Target, DUF4258 domain-containing protein: MAVLKKIHEFGKRNRIEFTHHARLRMYKRGISAEDIRECLLKGRIVESHPNDRPYPSYLLFLEDKYLYTVCAVAETKIYIITAYYP

Starting nanobody, numbered sequentially along the chain: QVQLVESGGGSVQAGGSLRLSCAASGQISDIEGMGWFRQAPGKEREGVAALNTLLGSTYYADSVKGRFTVSLDNAKNTVYLQMNSLKPEDTALYYCAAAEQPFRRGLGPVPGAYWGQGTQVTVSA

Predicted structure:
Amino acid sequence: MAVLKKIHEFGKRNRIEFTHHARLRMYKRGISAEDIRECLLKGRIVESHPNDRPYPSYLLFLEDKYLYTVCAVAETKIYIITAYYP
Amino acid sequence: QVQLVESGGGSVQAGGSLRLSCAASGQISDIEGMGWFRQAPGKEREGVAALNTLLGSTYYADSVKGRFTVSLDNAKNTVYLQMNSLKPEDTALYYCAAAEQPFRRGLGPVPGAYWGQGTQVTVSA
Repeated sequence: MAVLKKIHEFGKRNRIEFTHHARLRMYKRGISAEDIRECLLKGRIVESHPNDRPYPSYLLFLEDKYLYTVCAVAETKIYIITAYYP
Repeated sequence: QVQLVESGGGSVQAGGSLRLSCAASGQISDIEGMGWFRQAPGKEREGVAALNTLLGSTYYADSVKGRFTVSLDNAKNTVYLQMNSLKPEDTALYYCAAAEQPFRRGLGPVPGAYWGQGTQVTVSA
């Protein structure tokens, strides 16, 4: 998948920006930045929202940590919008 | 901690329109999803429409696509369901829901969701 490869590359190069909302929710939920990076590197896309503005957005799932990550994929970086355990 | 109050239900003839409102209050800054579910007599409760409050992404049940529109007024903390081209099979008790995580495509239940008391929609032939 072209977009999954892009997400993987942003994770590898640490081209990741956390929104203020995401940082607050991650803190409350005990989710680290490394957990997010692992989700970008090893997770699968479970929902695609290619028409989201200003950037397409995706829901990723990392099975071995049972972690969901919502991200928006820009041209040069990935924005983390929120993350949660089901 | 989050209270949801629905309004706008009523009776209408087939082909008509209604707009449901759901005003949210309390600790609403933690809400990441809002939406509408319905339950007809003798049927399971089903998801109708939802939105991601952070991204604005919307989701609709196949049975309502093209006829219903969900929207959010952030200034009033109110989610709306505009229901057009109503059919008798849309008759149900409509519930507003809010969650501290986004609703998924498929509109299944979300753990720990907050629920309103429901507003009745009746569509006569």

Every structure and binding outcome here was computed, and none was measured in an experiment.

## Trial 1

The binder carrying Leu54Ile, Ser57Asn and Gln101Arg was predicted to badly underperform the reference, which was the starting design. In CDR2, Leu54 had packed against target His21, Ile81 and Thr82, while Ser57 touched target His49 and hydrogen-bonded to Asp52. Gln101 in CDR3 had rested on target Tyr84. The variant had no reliable pose, so its contacts could not explain the loss.

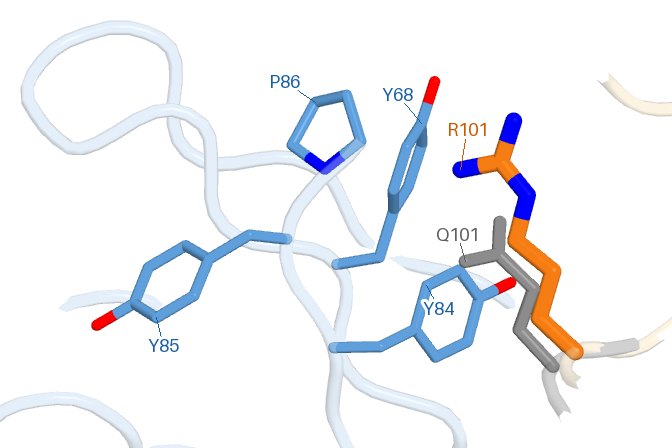
Gln101Arg near target Tyr84, Tyr85 and Pro86, with the old side chain gray, the new one orange and target residues blue. Each close-up shows one of several predicted models, with close polar atoms joined by dashes; the discussion ignores those that don't recur across predictions.

## Trial 2

With Ser57Asn and Glu100Asp, the binder was a much weaker predicted hit than the reference. Glu100 in CDR3 had salt-bridged target Arg25, with backbone hydrogen bonds to Arg25 and Arg29. Aspartate keeps the charge on a shorter arm, but without a dependable pose neither change could be singled out.

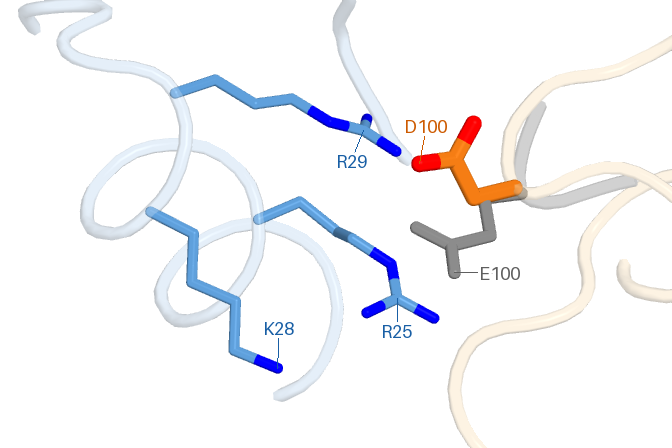
Glu100Asp beside target Arg25, Lys28 and Arg29.

## Trial 3

The Tyr59Trp and Arg104Lys variant was likely to bind far less avidly than the reference. Tyr59 in CDR2 had hydrogen-bonded to target Glu47 and packed on His49. Arg104 in CDR3 had salt-bridged Glu47, lain against Leu59 and hydrogen-bonded to Tyr68, all on target strands. No clear pose emerged, possibly because tryptophan lacks the hydroxyl and lysine the broad guanidinium group.

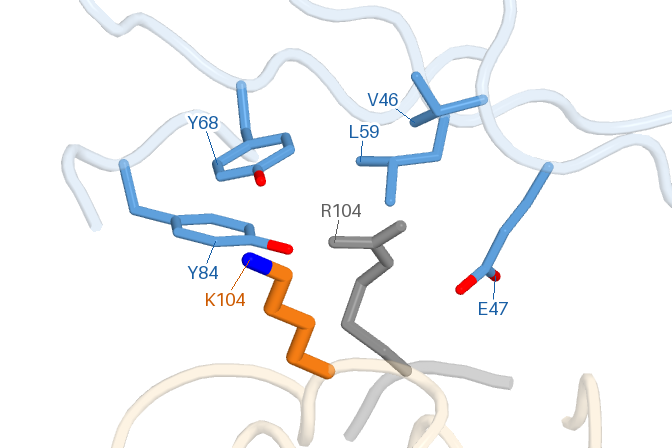
Arg104Lys near target Glu47, Leu59 and Tyr68.

## Trial 4

Versus the reference, the Ser57Asn, Glu100Asp and Gln101Arg variant was probably a much weaker binder. Its placement on the target was again uncertain. Three losses now shared Ser57Asn, though it had never been tried alone.

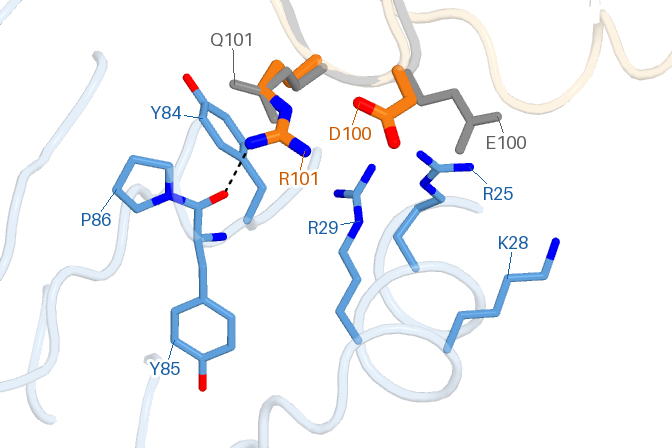
Glu100Asp and Gln101Arg with target Arg25, Arg29, Tyr84 and Tyr85.

## Trial 5

For Ile28Thr, Leu55Thr and Glu100Asp, the predicted outcome was a large gain of affinity, and all three entered the reference. Position 28 in CDR1 had no steady contact before or after. Thr55 in CDR2 kept leucine's packing on target Ile81 and added target Ser57, which also gained a hydrogen bond from the binder's own Ser57. A small polar side chain may suit that partly polar spot.

Asp100 kept the glutamate's contacts, so it was workable despite the earlier losses. The gain came even though Arg104 lost its salt bridge to target Glu47 and Arg105 its packing there.

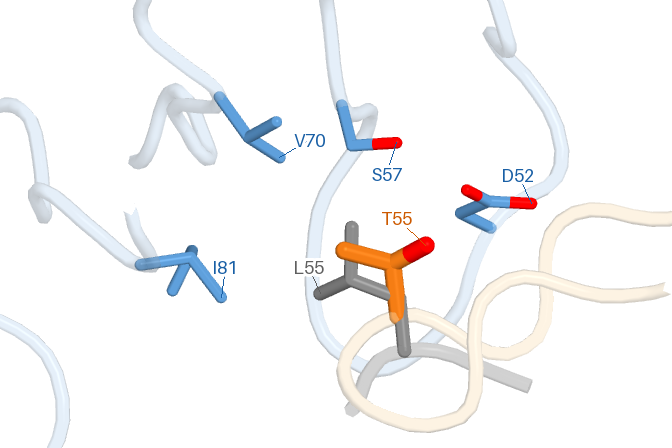
Leu55Thr near target Ser57 and Ile81.

## Trial 6

The Ala99Ser and Gln101Gly variant probably bound far worse than the new reference, and it had no trustworthy pose. Ala99 had made no lasting contact, whereas Gln101 had packed on target Tyr84. Glycine removes that side chain and may have loosened CDR3.

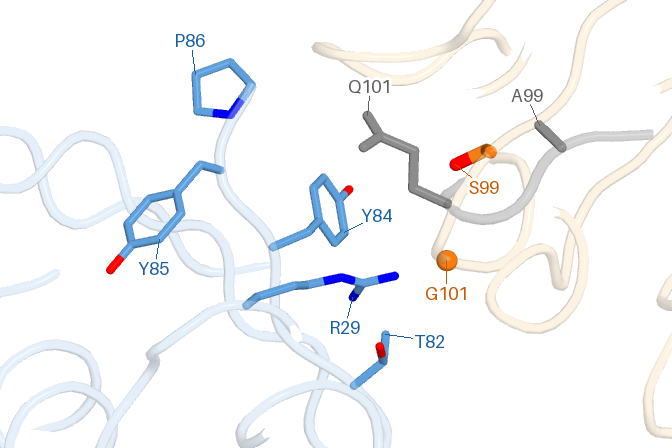
Gln101Gly and Ala99Ser near target Arg29, Thr82 and Tyr84.

## Trial 7

The binder carrying Leu54Asn and Tyr59Asn was predicted to fall far short of the reference. Leu54 had covered target His21, Ile81 and Thr82, and Tyr59 had both packed and hydrogen-bonded with target Glu47 and His49. Two small amides plausibly offered too little packing surface, though no reliable pose showed this.

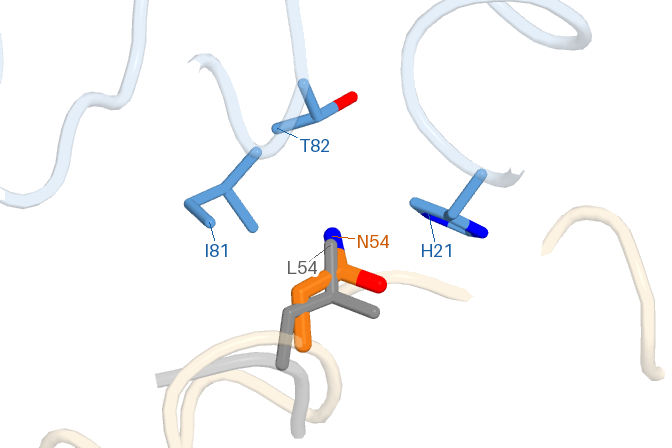
Leu54Asn beside target His21, Ile81 and Thr82.

## Trial 8

With Gln101Arg and Pro109Ile, the binder was a stronger predicted hit and became the reference. Arg101 still packed on target Tyr84 and added a hydrogen bond to the backbone of Tyr85. Arginine's long chain can lie along a ring while its tip reaches a carbonyl. Arg104 also regained its salt bridge to target Glu47 and packed on Leu59. Position 109 in CDR3 made no steady contact either way, but could have contributed through loop shape.

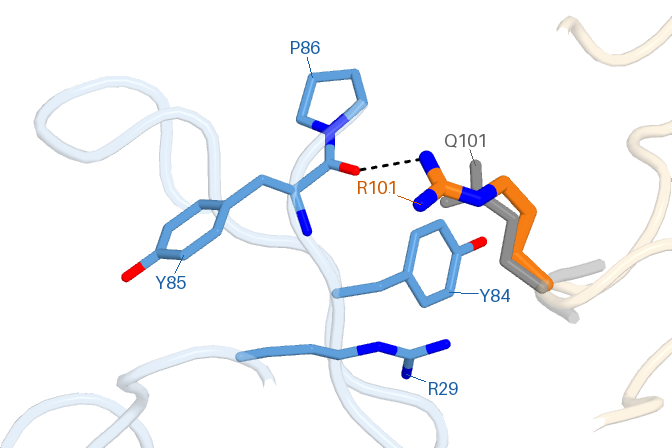
Gln101Arg with target Tyr84, Tyr85 and Pro86.

## Trial 9

The Thr55Gly and Arg104Thr variant was likely to bind much less avidly than the reference, and its pose was unresolved. Glycine has no side chain to replace Thr55 against target Ser57 and Ile81. Threonine is short and uncharged, so it probably could not replace Arg104 across target Glu47, Leu59 and Tyr68.

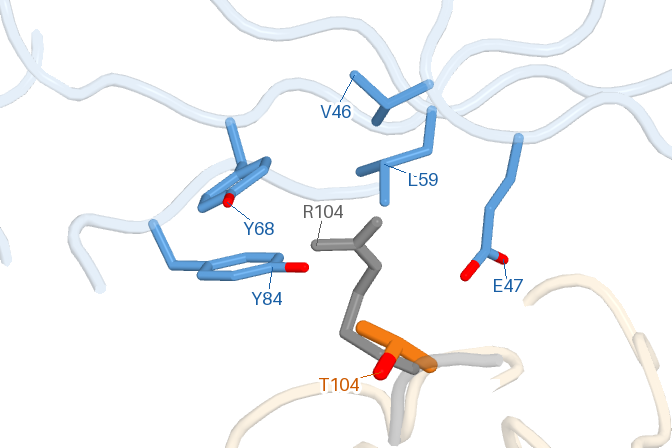
Arg104Thr near target Glu47, Leu59 and Tyr68.

## Trial 10

Versus the reference, the Thr55Leu and Asp100Glu variant was probably a far weaker binder. Leu55 touched target Ile81 but no longer Ser57, and the binder's Tyr59 stopped packing on target Glu47. Glu100 formed a salt bridge to target Arg25 that Asp100 by then lacked, yet this did not offset the loss. Because these reversions left Thr28 in place, Thr55, Asp100 or both appeared to matter in their own right.

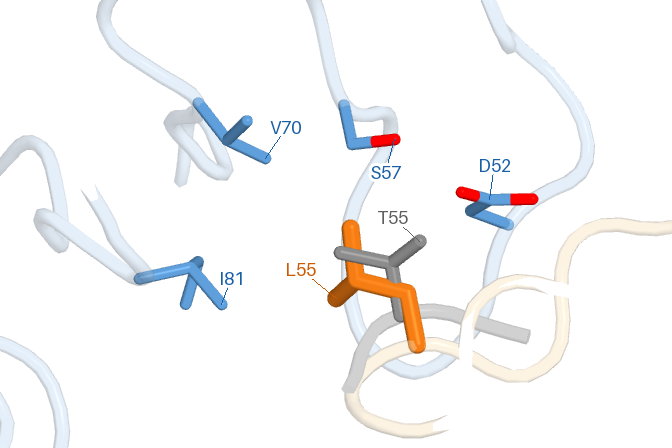
Thr55Leu near target Ser57 and Ile81.

## Trial 11

For Glu32Asp, Leu54Ile and Ser57Asn, the predicted outcome was a gain of affinity, and all three were carried forward. Asp32 in CDR1 kept hydrogen bonds to target His21 and Thr82 and the salt bridge to Arg25, giving up the bridge to Arg29 and the packing on Thr82. Ile54 covered the same residues as leucine. Asn57 traded serine's contacts for packing on target Asp52 and a hydrogen bond to the Arg53 backbone.

Tyr59 also engaged target Asp52, so a better fit to that loop may have helped. Meanwhile, Ser29 gained a backbone hydrogen bond to target Arg25 as Asp30 let go of it, and Thr55 left target Ser57. Ile54 and Asn57 had both appeared in early losses, suggesting that their value depended on the surrounding sequence.

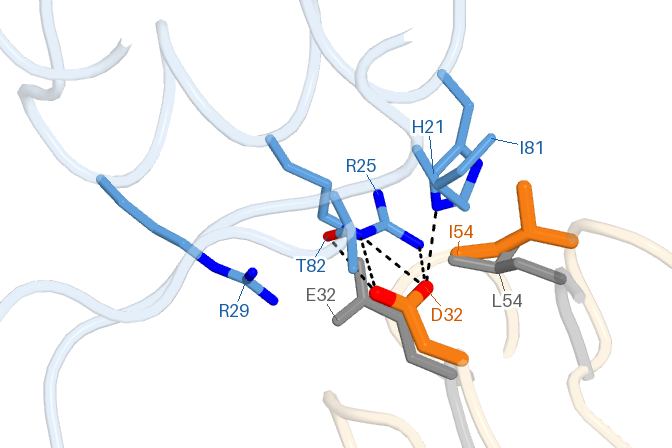
Glu32Asp and Leu54Ile with target His21, Arg25, Ile81 and Thr82.

## Trial 12

The Asp30Glu, Ile31Trp and Ile54Tyr variant probably bound about as well as the reference, which stayed in place. Glu30 in CDR1 kept the salt bridge to target Lys28 and added a backbone hydrogen bond to Arg25. Trp31, like isoleucine, only grazed Arg25. Tyr54 held target His21 and Ile81 but exchanged Thr82 for Thr19. Asp100 gained a salt bridge to target Arg29 while Thr55 lost Ile81, so gains and losses may have cancelled.

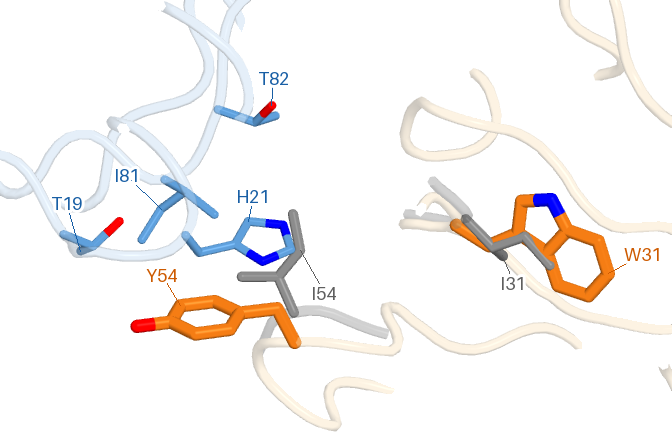
Ile54Tyr and Ile31Trp near target Thr19, His21 and Ile81.

## Trial 13

The binder carrying Asn52Phe, Asn57Phe and Arg105Tyr was predicted to underperform the reference by a wide margin. Asn52 in CDR2 had only brushed target Ile81, whereas Phe52 packed on Val70 and Thr82. Phe57 packed on target Asp52 and Ser57 but lost the hydrogen bond to Arg53. Tyr105 in CDR3 kept arginine's contacts with target Glu47.

Despite some added contacts elsewhere, Asp32 and Ile54 both lost target Thr82, and Tyr59 lost its hydrogen bond to Asp52. The new CDR2 rings may have crowded out better interactions.

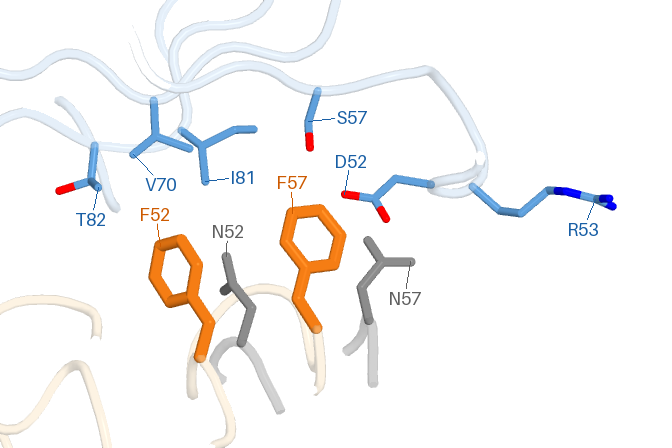
Asn57Phe and Asn52Phe with target Asp52, Arg53, Val70 and Thr82.

## Trial 14

With Asp32Gln and Arg105Val, the binder was a far weaker predicted hit than the reference and had no convincing pose. Neutral glutamine cannot reproduce Asp32's salt bridge to target Arg25, a plausible cost beside such a basic helix. Valine may also have disturbed the backbone hydrogen bond and packing that Arg105 made with target Glu47.

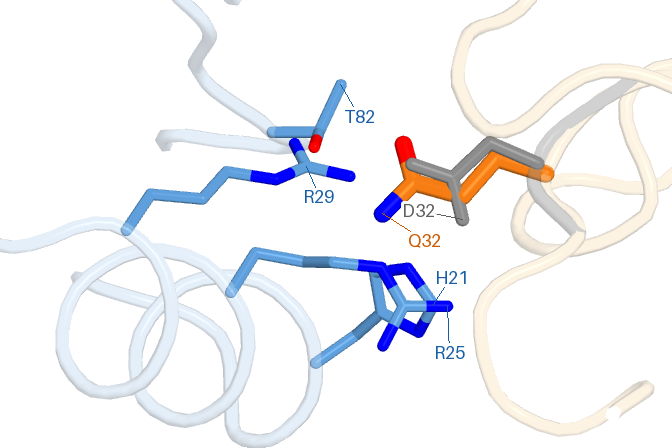
Asp32Gln, laid onto the reference's pose, near target His21, Arg25 and Thr82.

## Trial 15

The Thr55Phe, Arg104Pro and Arg105Lys variant was likely to bind far less avidly than the reference. Phe55 still packed on target Ile81, and Lys105 preserved the contacts with target Glu47. Pro104, however, made only glancing contact with Glu47, losing both the salt bridge and the packing on Leu59. That made it the likeliest cause, though it was not isolated.

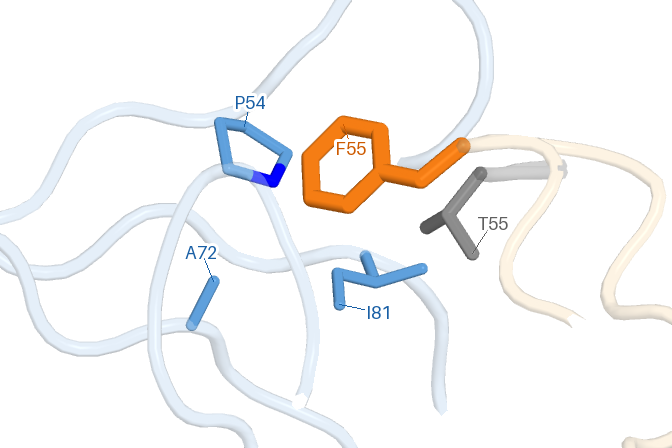
Thr55Phe near target Pro54, Ala72 and Ile81.

## Trial 16

Versus the reference, the Asn52Glu, Arg101Gln and Arg104Ser variant was probably a much weaker binder, with no dependable pose. It removed the arginine that reached the target's Tyr85 backbone and the one paired with Glu47. It also put a charge near hydrophobic target Ile81, and any of these could have hurt.

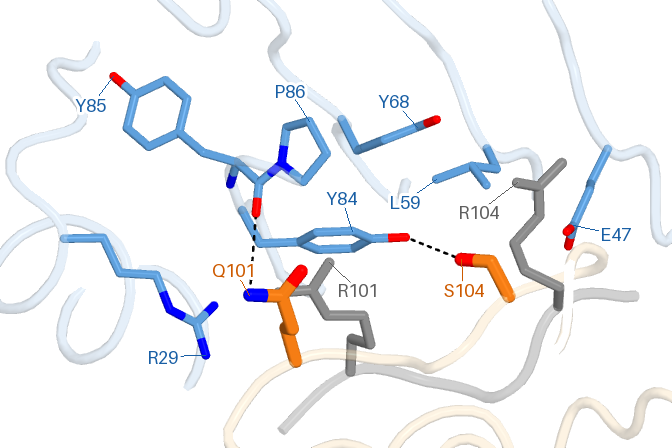
Arg104Ser and Arg101Gln with target Glu47, Leu59, Tyr84 and Tyr85.

## Trial 17

For Tyr59Thr, Arg105Lys and Gly106Gln, the predicted outcome was a large loss of affinity. Thr59 made no steady contact where tyrosine had engaged target His49 and Asp52, and Asn57 shifted onto those residues and away from Arg53. Lys105 kept target Glu47 and added Ser48 and His49, while position 106 stayed marginal. Losing the tyrosine seemed the most direct explanation.

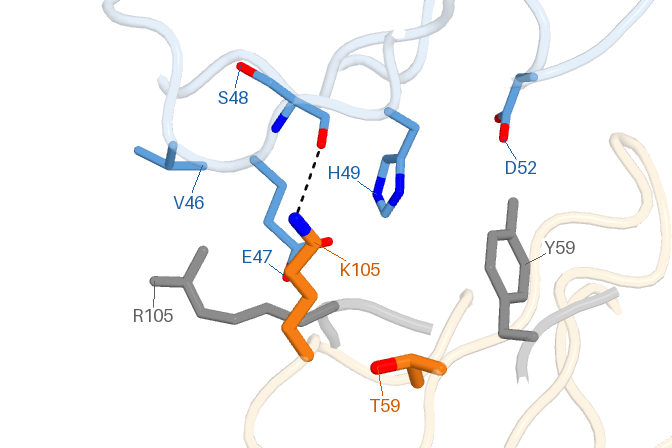
Arg105Lys and Tyr59Thr near target Glu47, Ser48, His49 and Asp52.

## Trial 18

The Ile54Thr, Tyr59Lys and Arg104Tyr variant probably bound far worse than the reference. Thr54 hydrogen-bonded to target His21 but lost Ile81 and Thr82. Lys59 left target His49 and Asp52 to salt-bridge Glu47, while Tyr104 gave up that bridge and packed on His49, Leu59 and Val70. Asp32, Thr55 and Pro102 also lost contacts with target Ile81 or Thr82, suggesting that a relocated salt bridge could not make up for releasing that strand.

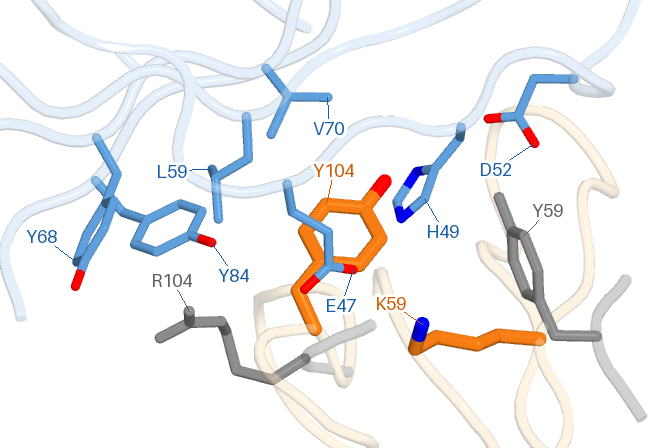
Arg104Tyr and Tyr59Lys with target Glu47, His49, Leu59 and Val70.

## The resulting design

The best design came from trial 11, with a confidently modelled interface and far better predicted binding than the start. It carried Ile28Thr, Glu32Asp, Leu54Ile, Leu55Thr, Ser57Asn, Glu100Asp, Gln101Arg and Pro109Ile.

Final sequence: QVQLVESGGGSVQAGGSLRLSCAASGQTSDIDGMGWFRQAPGKEREGVAALNTITGNTYYADSVKGRFTVSLDNAKNTVYLQMNSLKPEDTALYYCAAADRPFRRGLGIVPGAYWGQGTQVTVSA

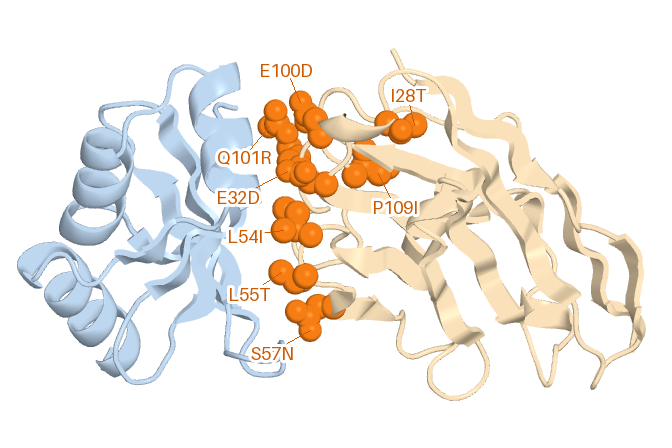
The final complex, with the target pale blue, the binder pale orange and the changed side chains as orange spheres.

## What this target wants

The predictions favored acidic binder residues facing the target's basic helix: aspartate or glutamate at 30 for Lys28, Asp32 for His21, Arg25 and neighboring Thr82, and Asp100, whose backbone met Arg29. Around target Ile81 and Thr82, they favored a substantial hydrophobic side chain at 54, a small threonine at 55 and Pro102. Asn57 and Tyr59 suited the target's His49 to Arg53 stretch. In CDR3, Arg101 suited target Tyr84 and Tyr85, and Arg104 suited Glu47 and Leu59. Position 105 held Glu47 through its backbone with several different side chains.

The predictions disfavored every variant that replaced Arg104 or Tyr59, along with those carrying small polar residues at 54, neutral glutamine at 32, or paired phenylalanines at 52 and 57. Since changes always came in groups, these preferences remain inferences.